Student: The target is a GST N-terminal domain-containing protein from a Solirubrobacterales bacterium, and its site is mostly loops, with a few helical residues.

Its sequence: MSTKLHTCGASWLKIDAHPCWTVEKALNERGVDYEAVRGPTYPRSRRKAIEEHTNQRLLPVIETADGTWIREDSKVLIERINTGEFD

The starting minibinder, 67 residues long: PSREEMVEEFADEIVEKIRERAKNEEEFYETFEELLDELAEKHPEIIDEVERRLEKKLYEVLKEFAN

Predicted complex (target, then binder):
Amino acid sequence: MSTKLHTCGASWLKIDAHPCWTVEKALNERGVDYEAVRGPTYPRSRRKAIEEHTNQRLLPVIETADGTWIREDSKVLIERINTGEFD
Amino acid sequence: PSREEMVEEFADEIVEKIRERAKNEEEFYETFEELLDELAEKHPEIIDEVERRLEKKLYEVLKEFAN
Repeated sequence: MSTKLHTCGASWLKIDAHPCWTVEKALNERGVDYEAVRGPTYPRSRRKAIEEHTNQRLLPVIETADGTWIREDSKVLIERINTGEFD
Repeated sequence: PSREEMVEEFADEIVEKIRERAKNEEEFYETFEELLDELAEKHPEIIDEVERRLEKKLYEVLKEFAN
């Protein structure tokens, strides 16, 4: 199984303030093999899988190959990516 | 109003609110997220179209902050 990035559909919104974009950018720059799972973006109440596994509705969320669902502040998640945790 | 008229009116309203409220990229993103989430709860049937219309409309607003 591969790493999955649960992310929003707003890939056009490429700004440093957009957590989903910055995390996906970091995965790409690191060369991590991942699959993007986009949405549901809105409303947040449609994010049932996210809520079930992380007890919250925010994106992005990394689902590791071994089935761990990780939701953290995007800057922290980017640091973990850059250390090679998800290689 | 027609579906297309509703989509355009909501998109224009969202652009106006973002221009009023956001002074930087962080506020832009936060306001965008809040407004779309609110709209999607009230009008789930049009949210995807409104978001697509916003992509072009908000590009000019973003240039004021991001570049």

Tutor: The binder meets that site with its second and third helices. Every structure and binding verdict here is computed, not measured.

Student: Does the substitution E25N improve binding, or is it a liability?

Tutor: Neither; it's predicted to be neutral. On helix 2, either side chain rests against target I15, although binder L62 loses touch with that residue. The starting design remains the incumbent, our best so far.

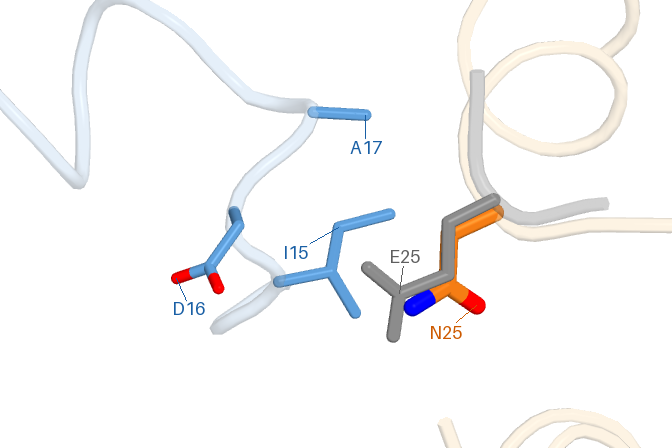
E25N near target I15, D16 and A17, with the old side chain gray, the new one orange and target residues blue. In every panel, a dashed line is a polar contact in that particular model; only those that persist from model to model count as bonds in the text.

Student: How do L36W and D37L change binding?

Tutor: They erode predicted binding, and the mutant can't be placed reliably. Binder L36 lay against target Y42, while binder D37 hydrogen-bonded to the backbone of target R44. Leucine's side chain can't make that bond, and tryptophan may be too bulky.

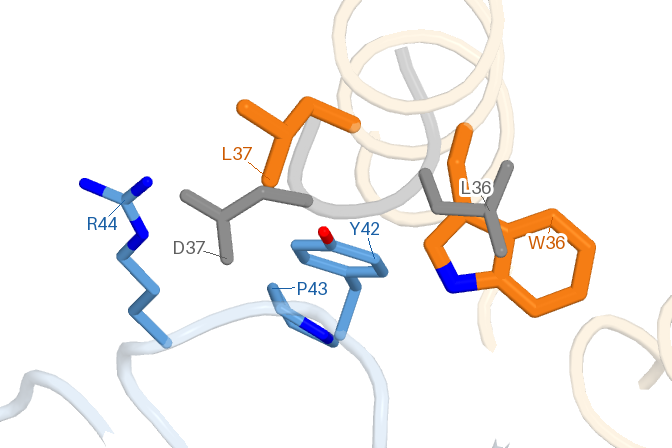
D37L and L36W beside target Y42, P43 and R44.

Student: In the model, do L36M and A40G tighten or loosen the complex?

Tutor: They tighten the modelled complex, making this the incumbent. Methionine keeps leucine's contact with target Y42, while glycine gives up alanine's and only grazes target P43. Binder E51 gains a hydrogen bond to target W12. A flexible side chain and a smaller neighbor may let the helices settle better, but neither is tested alone.

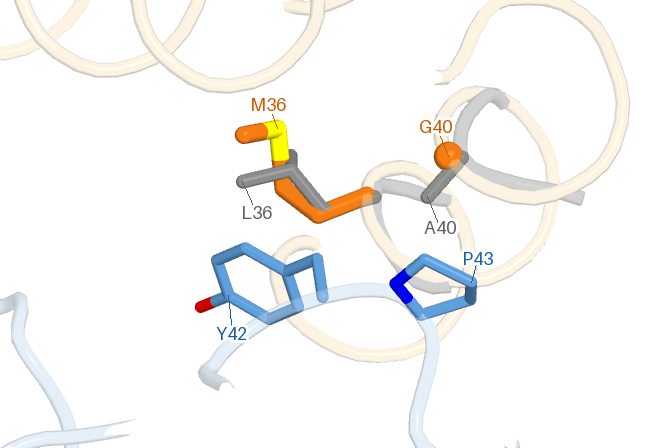
A40G and L36M with target Y42 and P43.

Student: Can I order a mutant with E25F, F32I, E33F and E51P without losing binding?

Tutor: No, predicted binding drops sharply, with no trustworthy placement. Binder F32 sat against target W12, L13 and Y42, and binder E33 bonded to target Y42 and R44. Proline also can't make E51's hydrogen bond and may distort helix 3. Any of these changes could matter.

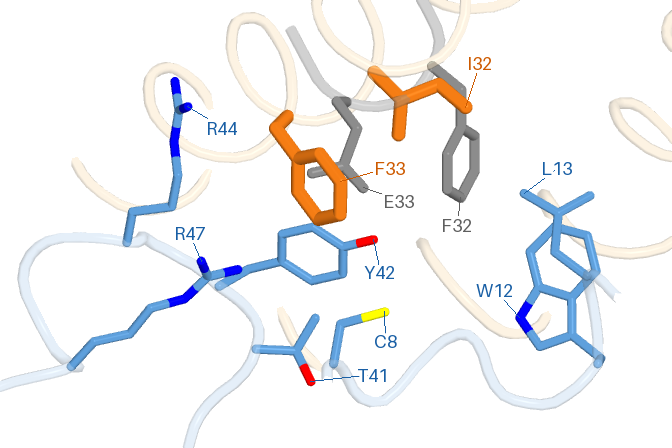
E33F and F32I among target W12, L13, Y42 and R44.

Student: Is the mutant with F32D and E41S a stronger binder?

Tutor: No, it's predicted to be weaker. Aspartate abandons the ring's contacts with target W12 and L13, probably because a charge suits that greasy patch poorly. The short serine loses E41's hydrogen bond to target S45, and binder E51's bond to target W12 goes too.

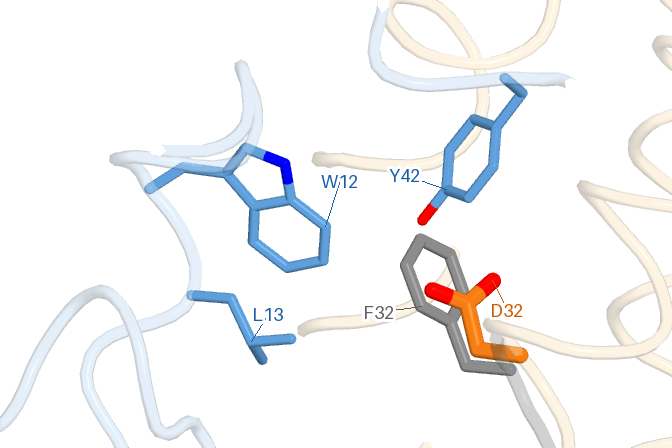
F32D with target W12, L13 and Y42.

Student: On the current incumbent, is E25N an improvement or a liability?

Tutor: Neither; it's modelled as neutral and isn't kept. Asparagine leans on target I15 as glutamate does, suggesting the charge matters little.

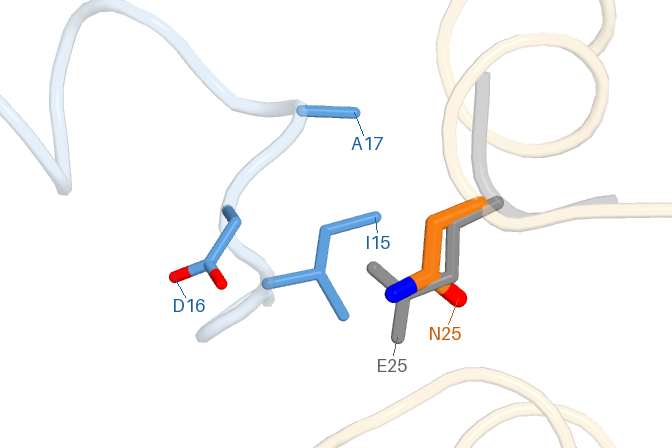
E25N beside target I15, D16 and A17.

Student: Briefly, how do E25Y, E51W, E55K and K63E change binding?

Tutor: They're predicted to erode it. Binder W51 spreads across target G9, A10, T41 and Y42 but lacks glutamate's hydrogen bond to target W12, possibly a poor trade. Positions 25 and 55 keep their partners, 63 has no lasting contact, and binder L62 leaves target I15.

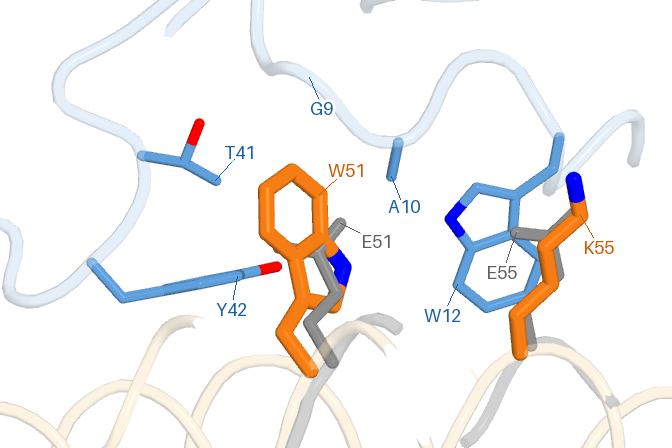
E51W and E55K near target G9, A10, W12, T41 and Y42.

Student: Do E33I, G40W, I47D and E55V tighten or loosen the modelled complex?

Tutor: They're predicted to loosen it. Binder I33 still touches target Y42 and R44, but without glutamate's hydrogen bond and salt bridge. That loss may outweigh binder W40's packing against target Y42, P43 and R46, though the substitutions can't be judged separately.

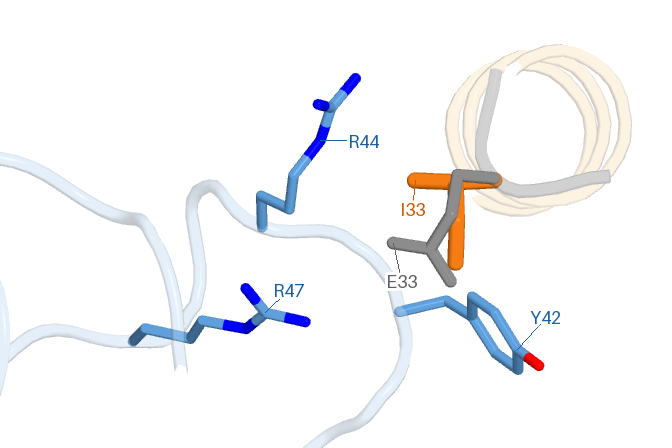
E33I with target Y42, R44 and R47.

Student: Can I order Y29H with L62V without worrying about binding?

Tutor: No, binding is expected to drop. Binder Y29 spans target L13, A17, H18 and P19. The smaller histidine bonds to A17's backbone but loses L13 and P19, so coverage may matter more. Valine retains leucine's contacts with target L13 and I15.

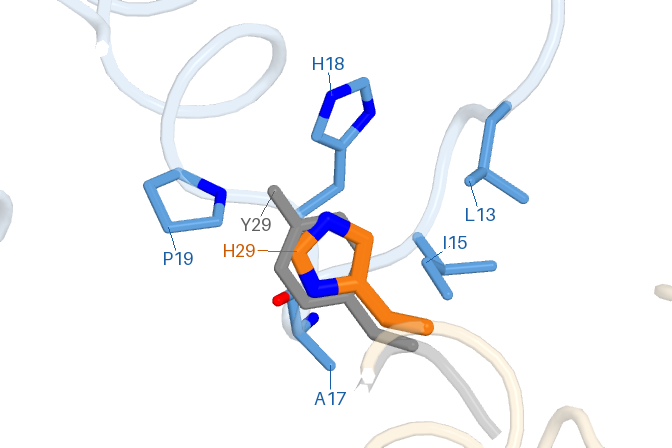
Y29H among target L13, I15, A17, H18 and P19.

Student: Is the mutant with E33W and E55D a stronger binder?

Tutor: No, it's computed to be weaker. Binder W33 lies against target C8, T41 and Y42 but forfeits glutamate's hydrogen bond to Y42 and salt bridge to target R44. Binder D55 still meets target W12. The lost polar bonds may be the cause, though neither substitution is tested alone.

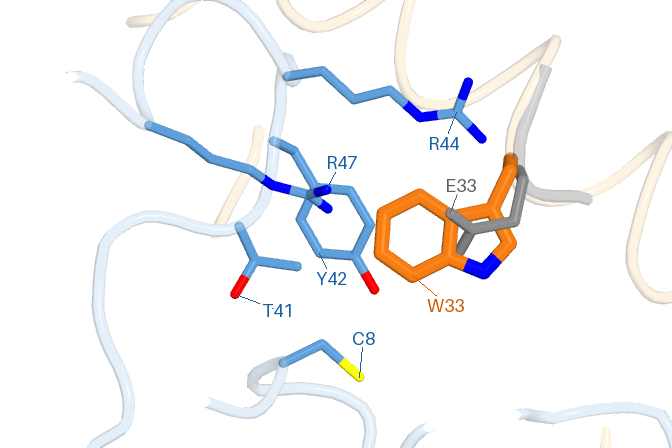
E33W among target C8, T41, Y42, R44 and R47.

Student: Does Y29E improve binding, or is it a liability?

Tutor: It's a predicted liability. Glutamate keeps only target A17 and H18, and binder E51's hydrogen bond moves from target W12 to the A10 backbone. This surface seems to prefer a broad ring.

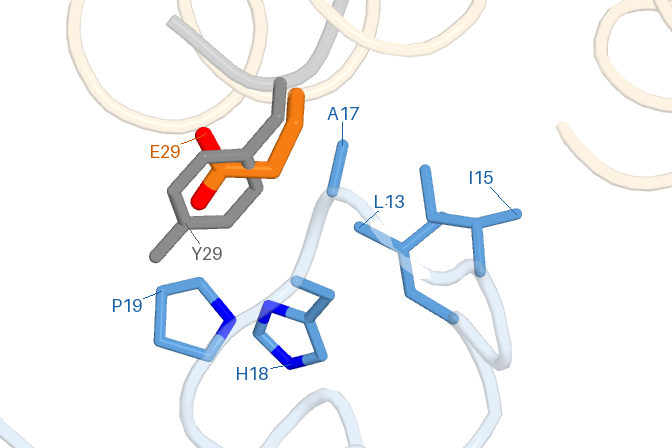
Y29E near target L13, I15, A17, H18 and P19.

Student: What does M36F do to binding?

Tutor: It erodes predicted binding. Both side chains meet target Y42, so the contacts don't explain it. Perhaps a rigid ring fits less easily than methionine.

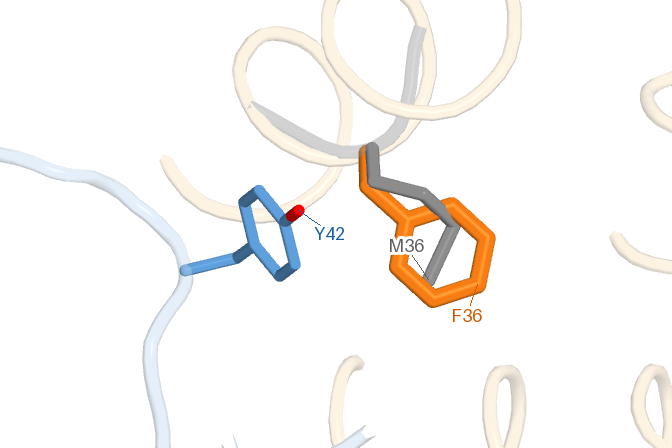
M36F beside target Y42.

Student: Do E26I and M36Y tighten or loosen the complex?

Tutor: They loosen it in the model. Binder position 26 still skims target A17, and 36 still meets target Y42. No lost contact accounts for this, but every mutant with an aromatic at 36 fares worse, which hints at limited room.

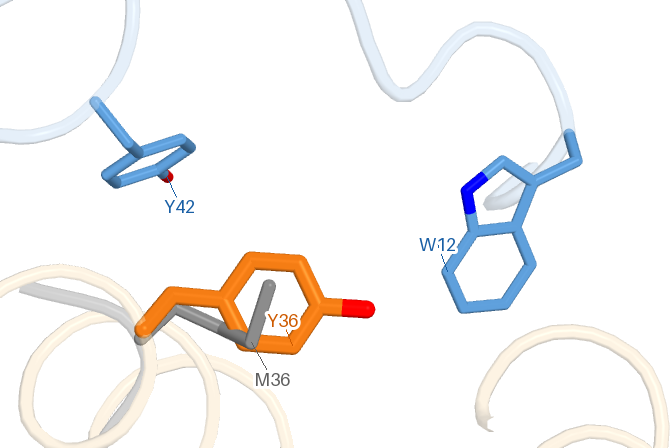
M36Y with target W12 and Y42.

Student: Can I order G40D with E55D without losing binding?

Tutor: No, computed binding falls steeply, leaving no dependable arrangement. Binder G40 brushed target P43, and binder E55 lay against target W12. Aspartate might crowd the first spot with a charge or cover the tryptophan poorly at the second.

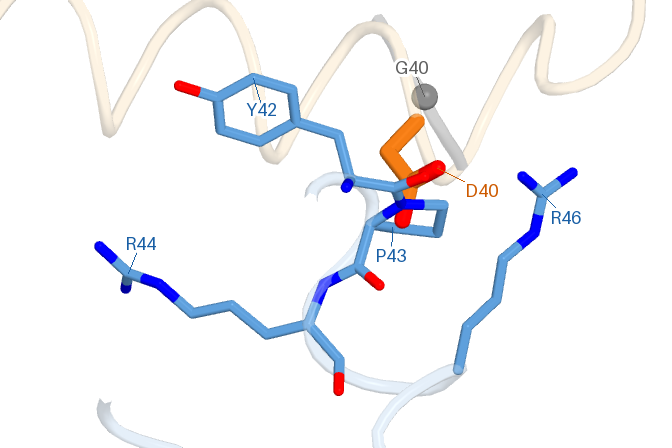
G40D, laid onto the incumbent's pose, near target Y42, P43, R44 and R46.

Student: Is the E26R mutant a stronger binder?

Tutor: No, it's predicted to bind about as well, and the incumbent stays. Either residue hardly reaches target A17, which probably explains why reversing the charge matters so little.

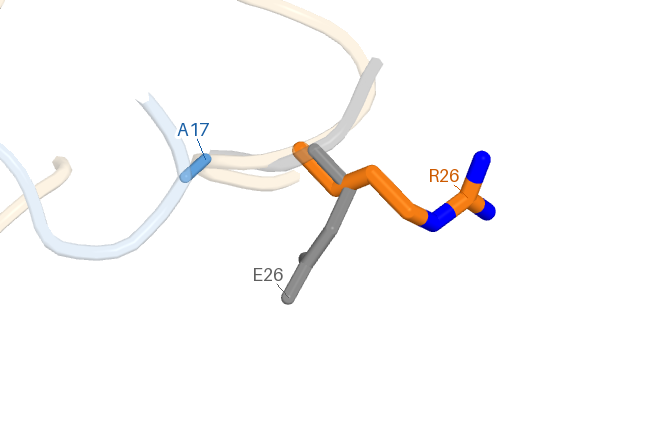
E26R beside target A17.

Student: Does E51H improve binding, or is it a liability?

Tutor: It greatly improves predicted binding, and this mutant becomes the incumbent. From helix 3, histidine preserves the hydrogen bond to target W12 and the contact with Y42, while adding packing against target G9 and A10. Its compact polar ring apparently does both jobs at once. Binder F32 also reaches target A10, and binder D37 takes over from E33 in the salt bridge to target R44.

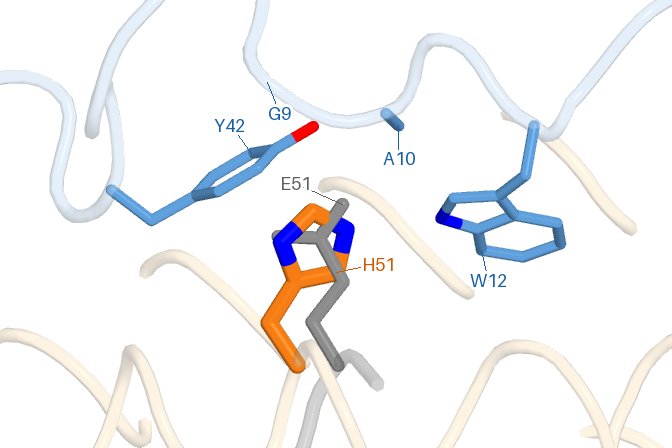
E51H among target G9, A10, W12 and Y42.

Student: How do F32Y and H51Y change binding?

Tutor: They erode predicted binding severely. Binder Y51 bonds to the backbone of target G9 and A10 but no longer to W12, and binder Y32 loses phenylalanine's contact with target A10. The larger side chains may fit this loop poorly, though their effects aren't separated.

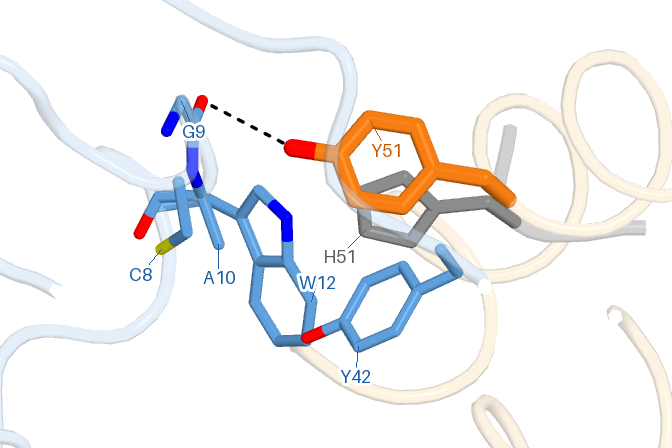
H51Y near target C8, G9, A10, W12 and Y42.

Student: Does F32M tighten or loosen the complex?

Tutor: It loosens the modelled complex. Methionine holds target W12 and L13 but loses A10, suggesting that phenylalanine's flat ring fills this hydrophobic patch better.

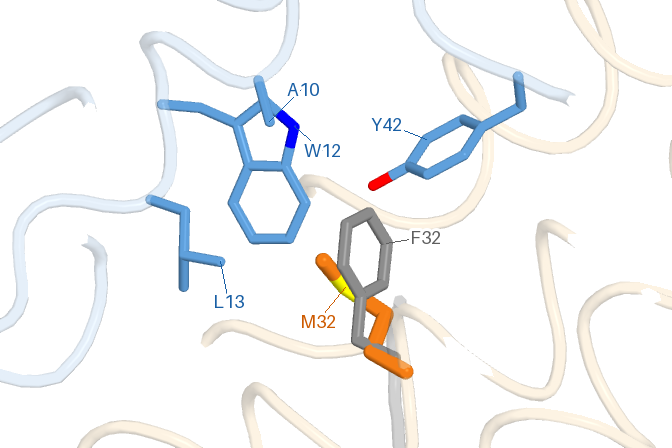
F32M with target A10, W12, L13 and Y42.

Student: Can I order a mutant with E55R, L58A, Y59L and F65I without losing binding?

Tutor: Yes, binding is expected to improve, and all are kept. On helix 3, R55 and A58 maintain contact with target W12, and binder L59 and L54 join them. Position 65 has no lasting contact, and binder L62 lets go of target L13. Enclosing the tryptophan more fully may explain the gain, but no single substitution can be credited.

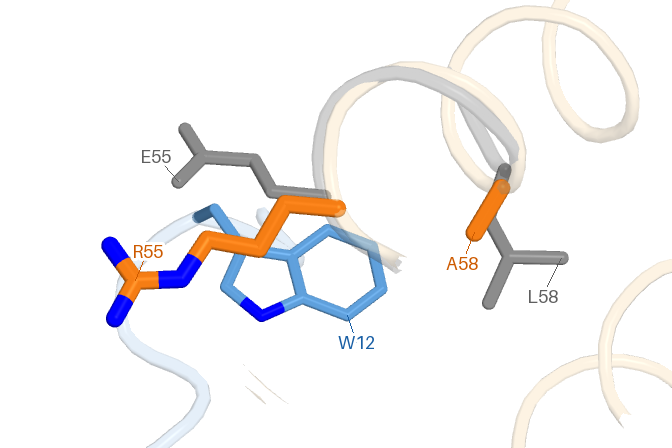
E55R and L58A around target W12.

Student: Which design is best overall?

Tutor: That mutant, which carries L36M, A40G, E51H, E55R, L58A, Y59L and F65I. It's predicted to bind far better than the start, with a confidently modelled interface.

Its sequence: PSREEMVEEFADEIVEKIRERAKNEEEFYETFEELMDELGEKHPEIIDEVHRRLRKKALEVLKEIAN

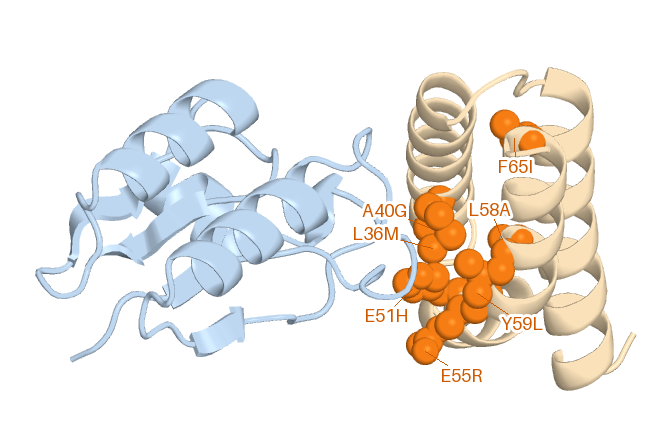
The whole final complex, with the target pale blue, the binder pale orange and side chains that differ from the start as orange spheres.

Student: So what does this target want from a binder?

Tutor: The predictions favor close packing around target W12 and Y42. On the binder, that means phenylalanine at 32, a compact hydrogen-bonding histidine at 51, and aliphatic surfaces from 54, 55, 58 and 59 around the tryptophan. They also favor tyrosine at 29 across target A17, H18 and P19, and flexible methionine at 36 paired with glycine at 40. Acidic side chains at 33, 37 and 41 supply polar bonds to target Y42, R44 and S45, respectively.

Binder positions 25 and 26 tolerate the polar swaps tried alone. The predictions argue against aromatics at 36 and against replacing F32 or Y29. Less certainly, since the evidence comes from combined substitutions, they disfavor hydrophobic residues at 33 or 37, bulk or charge at 40, and larger rings at 51.